Scientist: The target is a phage gp6-like head-tail connector protein from Bacilli: MISLKLVKQWLKIDWDEEDVILEFLIVSANSHLLGSGCVIPSVDSPDYQTYELAVLMLVSHWYNNRTGVDDMNDILSKPLTYGIQDLILKLKAIPKPILGDIHA

The starting design is an antibody Fv, numbered sequentially along each chain: VH: QVQLQETGGGLVQPGASMKLSCKASGFTFTDGDYYWVRQRPGQGLEWVAWIFPYSGSTDYNDKVKGRATITRDTSSNTAYLQMSSLTSEDTAVYYCARKYIVEYYWGQGTTVTVSS VL: DIVLTQTPLTLPVSPGQRATISCRASQSLRKIKFNALQWYQQKPGQPPKLLVYWATNLQSGVPARFSGSGSGTDFTLTIHPVEPEDFATYFCQQSYNKHRTFGGGTKLEIK

How does it sit?

Colleague: Every structure here is a model, and every gain, loss or lack of change is a computational estimate, not a measurement. VH covers the target's N-terminus, with Tyr100 and Ile101 against its first residues and Thr30, Asp31, Phe52 and Tyr54 around target Lys5. VL Ile32, Phe34 and Trp54 gather around target Phe24, on a hydrophobic helix face. VH Lys99 pairs with target Glu23, and VL Lys98 with target Asp16.

Scientist: What does the mutant with VH Ile101Tyr and VL Phe34Leu do?

Colleague: Predicted affinity falls sharply from the starting design. Ile101 lies against target Met1, Leu4 and Glu23, and Phe34 against target Val20 and Phe24, but the mutant has no reliable placement. Tyrosine may be too bulky, or leucine too small to replace the ring.

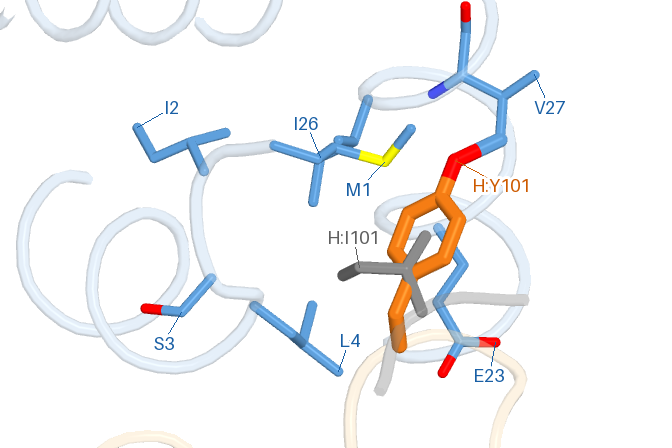
VH Ile101Tyr near target Met1, Leu4 and Glu23, with the old side chain gray, the new one orange and target residues blue. Each close-up shows one of several predicted models, with close polar atoms joined by dashes; the discussion ignores those that don't recur across predictions.

Scientist: And VH Tyr54Thr with VH Ile101Lys?

Colleague: That pair is predicted to be damaging. Threonine removes a side chain that covers target Lys5 and hydrogen-bonds to Gln9, while lysine brings charge beside target Met1 and Leu4. The docking becomes uncertain, so any new contacts are unknown.

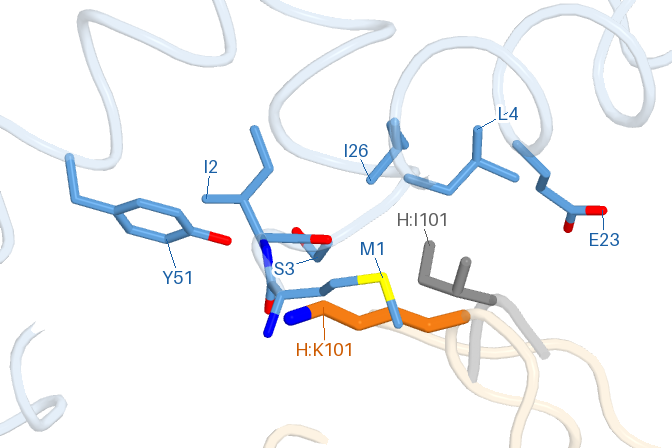
VH Ile101Lys overlaid on the earlier pose, near target Met1, Leu4 and Glu23.

Scientist: What about VH Phe52Arg with VH Val102Thr?

Colleague: They are predicted to diminish binding, and no clear pose emerges. Phe52 rests on target Lys5, which arginine might repel. Val102 only grazes target Val27, and threonine makes that spot more polar.

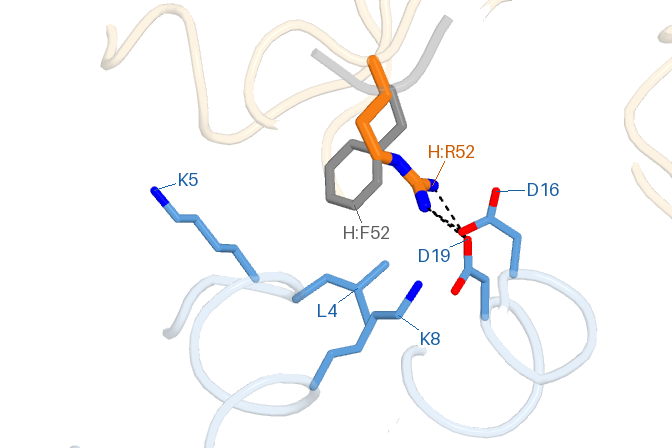
VH Phe52Arg near target Leu4, Lys5 and Lys8.

Scientist: How do VH Trp50Ser and VL Ile32Leu fare?

Colleague: Predicted affinity rises, making this the best design so far. Leu32 keeps isoleucine's contacts with target Ile21, Phe24 and Met72 and adds Val20, so its different branching may suit the patch. Trp50 only brushes target Asp16, and serine makes no lasting contact. VL Lys98 loses its salt bridge to Asp16. Both substitutions carry forward, though their contributions can't be separated.

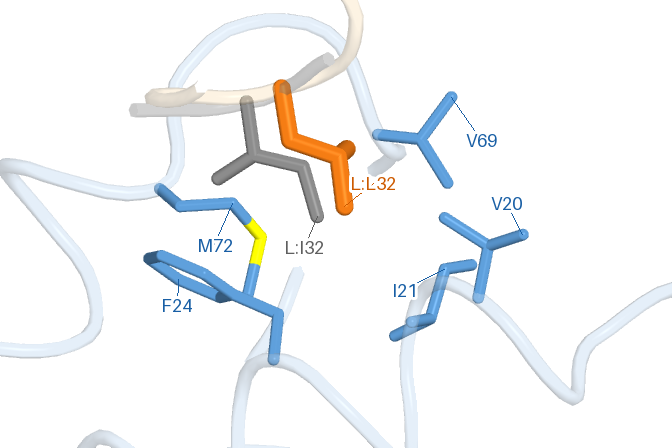
VL Ile32Leu among target Val20, Ile21, Phe24 and Met72.

Scientist: From there, what happens with VH Asp31Val and VL Leu32Arg?

Colleague: The combination is predicted to be strongly deleterious. Asp31 sits against target Ser3, where valine offers no polar group, and arginine puts a charge into Leu32's hydrophobic patch. With no dependable pose, the cost of burying that charge is only an inference.

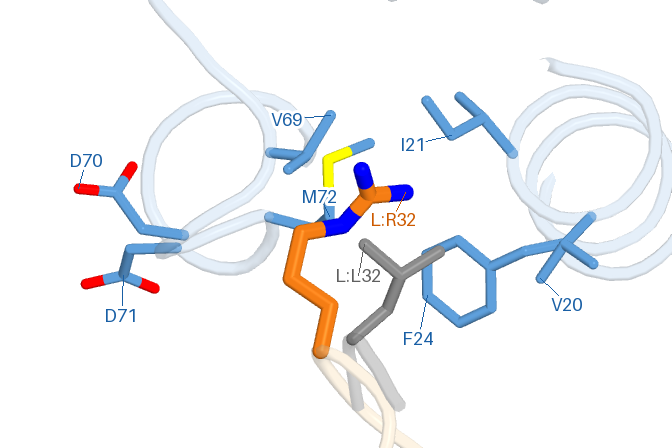
VL Leu32Arg overlaid on the earlier pose, near target Val20, Ile21 and Phe24.

Scientist: And VH Ile101Gly with VL Leu32Ala?

Colleague: Predicted affinity falls steeply, and the Fv finds no convincing position. Both substitutions strip away hydrophobic bulk, probably leaving gaps over target Met1 and Leu4 on the VH side and Ile21 and Phe24 on the VL side.

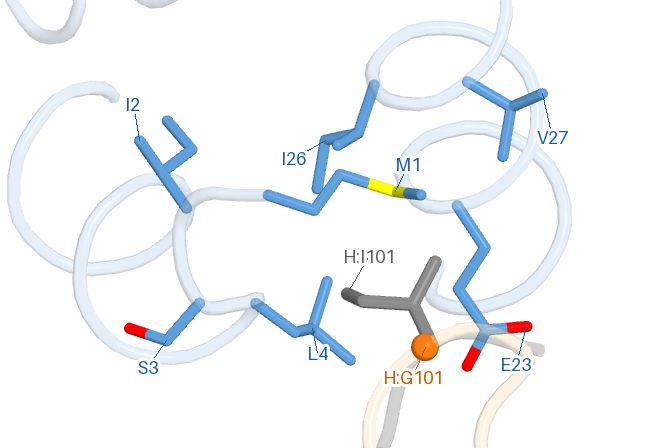
VH Ile101Gly overlaid on the earlier pose, near target Met1, Leu4 and Glu23.

Scientist: What comes of VH Ser57Asp with VH Tyr100Lys?

Colleague: This mutant is predicted to diminish binding. Ser57 hydrogen-bonds to target Asp16, which another aspartate would tend to repel. Tyr100 lies on target Ser3 and hydrogen-bonds to the backbone of Met1 and Ser3, an arrangement flexible lysine may not reproduce. The resulting pose is too uncertain to tell.

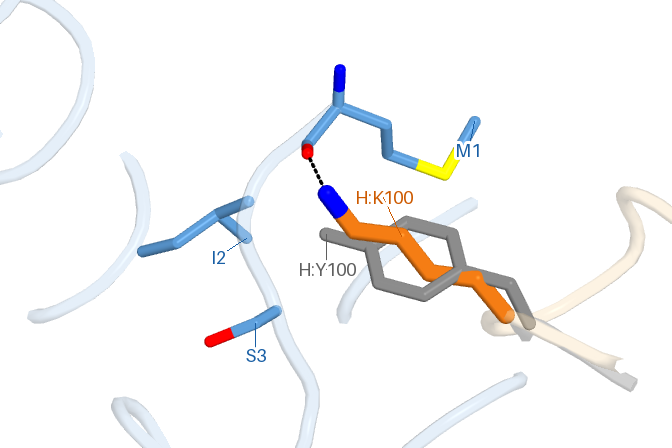
VH Tyr100Lys near target Met1, Ile2 and Ser3.

Scientist: How about VH Ser57Ala with VL Phe34Arg?

Colleague: Together they are predicted to be highly damaging, with no trustworthy docking. Alanine lacks the hydroxyl that bonds to target Asp16, and arginine replaces the ring on target Val20 and Phe24 with a charged group ill suited to that nonpolar surface.

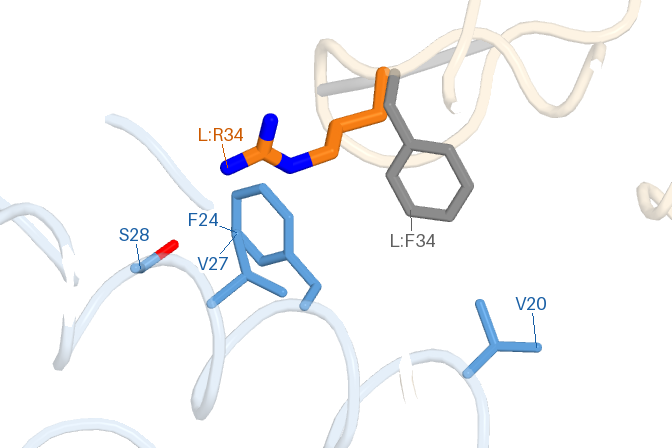
VL Phe34Arg overlaid on the earlier pose, near target Val20 and Phe24.

Scientist: What do VH Thr30Ala and VH Asp33Lys do?

Colleague: They are predicted to boost binding, and both stay in the best design so far. Asp33 sits near the like-charged target Glu23, whereas Lys33 forms a salt bridge with target Asp19. VH Phe52 also gains contact with target Leu4. Ala30 gives up threonine's hydrogen bond to target Lys5, so turning repulsion into attraction is the likelier explanation, though it isn't isolated.

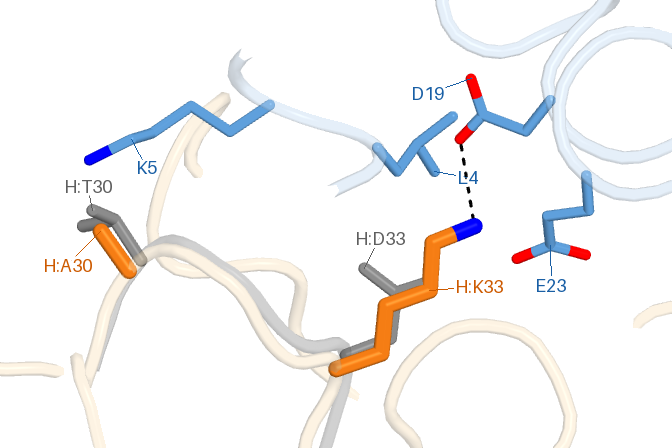
VH Asp33Lys and Thr30Ala with target Leu4, Lys5, Asp19 and Glu23.

Scientist: And VH Phe52Tyr with VH Tyr100Ile?

Colleague: Predicted affinity falls a long way. Position 52 shifts from target Leu4 to Asp16, and Ile100 loses tyrosine's hold on target Met1 and Ser3. The salt bridges from VH Asp31 to target Lys5 and VH Lys33 to target Asp19 also go, suggesting that the disturbance spreads across VH.

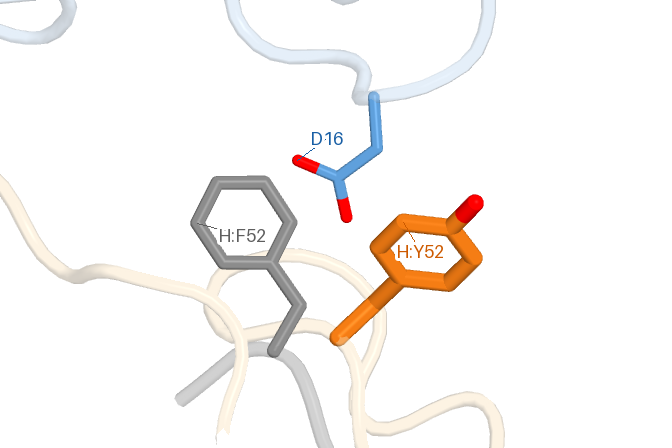
VH Phe52Tyr near target Asp16, with the old binder overlaid on the new pose.

Scientist: What about VH Lys33Val with VH Glu103Tyr?

Colleague: The pair is predicted to be deleterious. Valine cannot form lysine's salt bridge with target Asp19 and makes no stable contact. Tyr103 reaches target Met1, which glutamate does not, but that apparently fails to compensate.

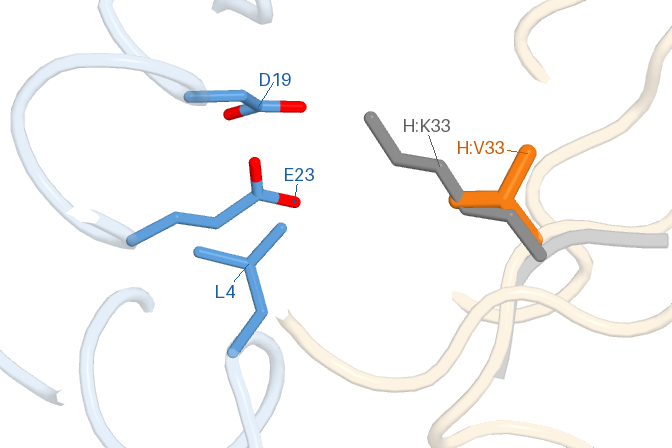
VH Lys33Val near target Leu4, Asp19 and Glu23.

Scientist: How does the mutant with VH Ala30Glu and VH Ser50Trp compare?

Colleague: It is predicted to be advantageous and becomes the best design so far. Alanine hardly reaches target Lys5, but Glu30 forms a salt bridge with it, while VH Asp31 loses its own. The restored Trp50 just skims target Asp16. VH Lys33 now also packs against target Asp19 and VL Lys98 pairs with target Glu17, although VH Ser55 loses a hydrogen bond to Asp16. The gain may come from this wider resettling as much as from the glutamate.

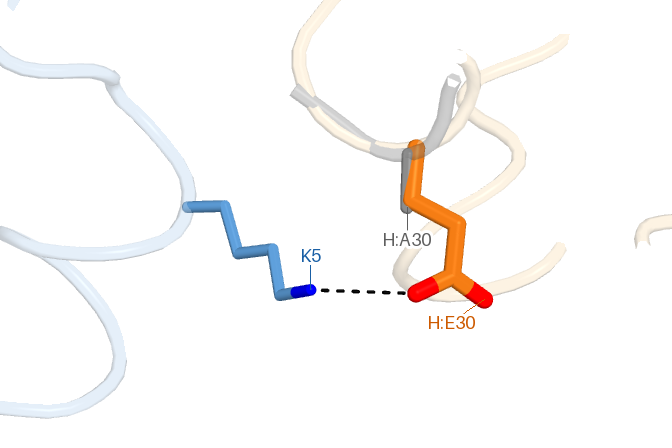
VH Ala30Glu beside target Lys5.

Scientist: And VH Tyr54Thr with VL Lys31Tyr?

Colleague: They are predicted to diminish binding greatly. Thr54 still touches target Lys5 but no longer reaches Gln9. Tyr31 settles on target Val20 and Ile21, where lysine makes only glancing contact, yet VL Lys98 loses its salt bridge to target Glu17. Both mutants containing Thr54 fare worse, hinting that the ring matters.

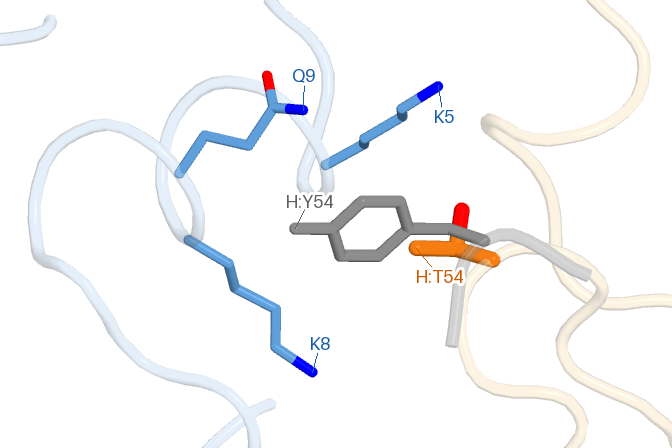
VH Tyr54Thr near target Lys5, Lys8 and Gln9.

Scientist: What happens with VH Lys33Met and VH Trp50Lys?

Colleague: Predicted affinity falls heavily, and no credible pose remains. Methionine has much of lysine's length but no charge for target Asp19, consistent with the valine result. Lys50 might seem to suit nearby target Asp16, but it also removes a large ring, so blame can't be assigned.

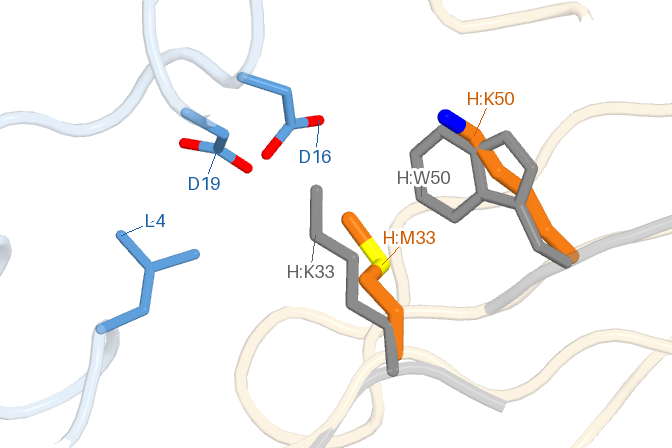
VH Lys33Met and Trp50Lys overlaid on the earlier pose, near target Leu4, Asp16 and Asp19.

Scientist: What about VH Ser55Tyr with VL Ser95Trp?

Colleague: These are predicted to be damaging. Both serines lie at the fringe of the contact, whereas Tyr55 packs against target Lys8 and Asp14, and Trp95 against target Val20. VH Glu30 loses its salt bridge with target Lys5, but VH Asp31 regains one. The contacts don't readily explain the decline.

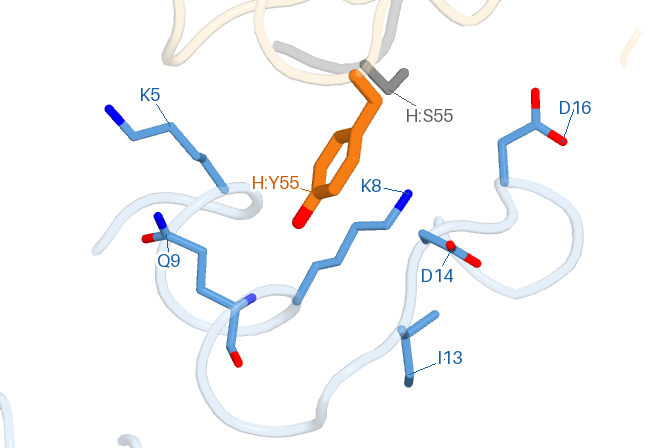
VH Ser55Tyr near target Lys8, Asp14 and Asp16.

Scientist: And VH Tyr100Leu with VL Phe34Asp?

Colleague: That mutant is predicted to be severely deleterious, and its placement is unresolved. Leucine's side chain cannot hydrogen-bond to the backbone of target Met1 and Ser3, and aspartate puts a charge where phenylalanine covers target Val20 and Phe24. Either could be costly.

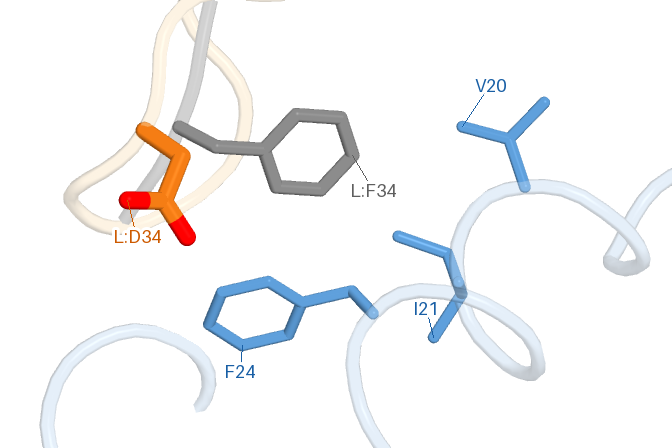
VL Phe34Asp overlaid on the earlier pose, near target Val20, Ile21 and Phe24.

Scientist: How do VH Phe52Leu and VH Tyr100Leu fare?

Colleague: Predicted affinity falls markedly. Leu52 leaves target Leu4 and Lys5 for Asp16, Leu100 keeps no firm contact with the target, and VH Lys33 parts from target Asp19. This resembles the mutant with Tyr52 and Ile100, suggesting that hydrophobicity alone is not enough at these positions.

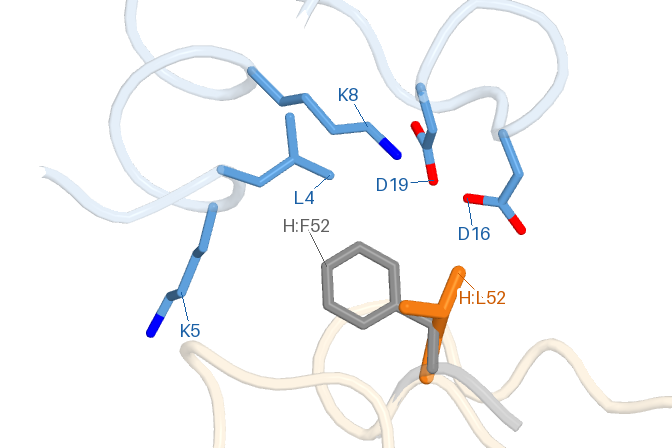
VH Phe52Leu near target Leu4, Lys5 and Asp16.

Scientist: Which design is best overall?

Colleague: The one carrying VH Thr30Glu, VH Asp33Lys and VL Ile32Leu, with VH Trp50 restored. Its predicted affinity is far above the starting design's, though the modelled interface is only moderately confident. Its sequence is: VH: QVQLQETGGGLVQPGASMKLSCKASGFTFEDGKYYWVRQRPGQGLEWVAWIFPYSGSTDYNDKVKGRATITRDTSSNTAYLQMSSLTSEDTAVYYCARKYIVEYYWGQGTTVTVSS VL: DIVLTQTPLTLPVSPGQRATISCRASQSLRKLKFNALQWYQQKPGQPPKLLVYWATNLQSGVPARFSGSGSGTDFTLTIHPVEPEDFATYFCQQSYNKHRTFGGGTKLEIK

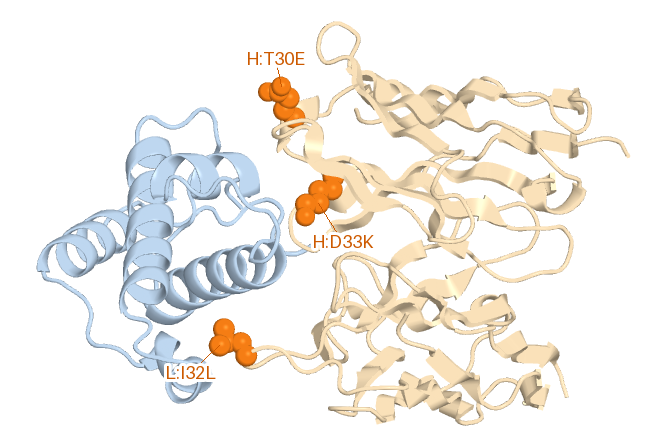
The final complex, with the target pale blue, the binder pale orange and side chains that differ from the start as orange spheres.

Scientist: So what does this target want from a binder?

Colleague: The predictions favor snug hydrophobic contacts flanked by complementary charges, though every substitution came paired, so individual preferences are inferred. The target's Val20, Ile21 and Phe24 patch suits leucine at VL 32 and phenylalanine at VL 34, with VL Trp54 alongside. The target's N-terminus suits VH Tyr100 for backbone hydrogen bonds and VH Ile101 for a medium-sized nonpolar fit, while the rings of VH Phe52 and Tyr54 cover target Leu4, Lys5 and Gln9.

Around these, the models favor glutamate at VH 30 for target Lys5 and lysine at VH 33 for target Asp19. They retain VH Lys99 for target Glu23, VL Lys98 for target Glu17 and the VH Ser57 hydroxyl for target Asp16. They disfavor putting charge into the hydrophobic contacts, shrinking the side chains that fill them, replacing VH Tyr100, removing the charge at VH 33, and adding large rings at the edge merely to touch more surface.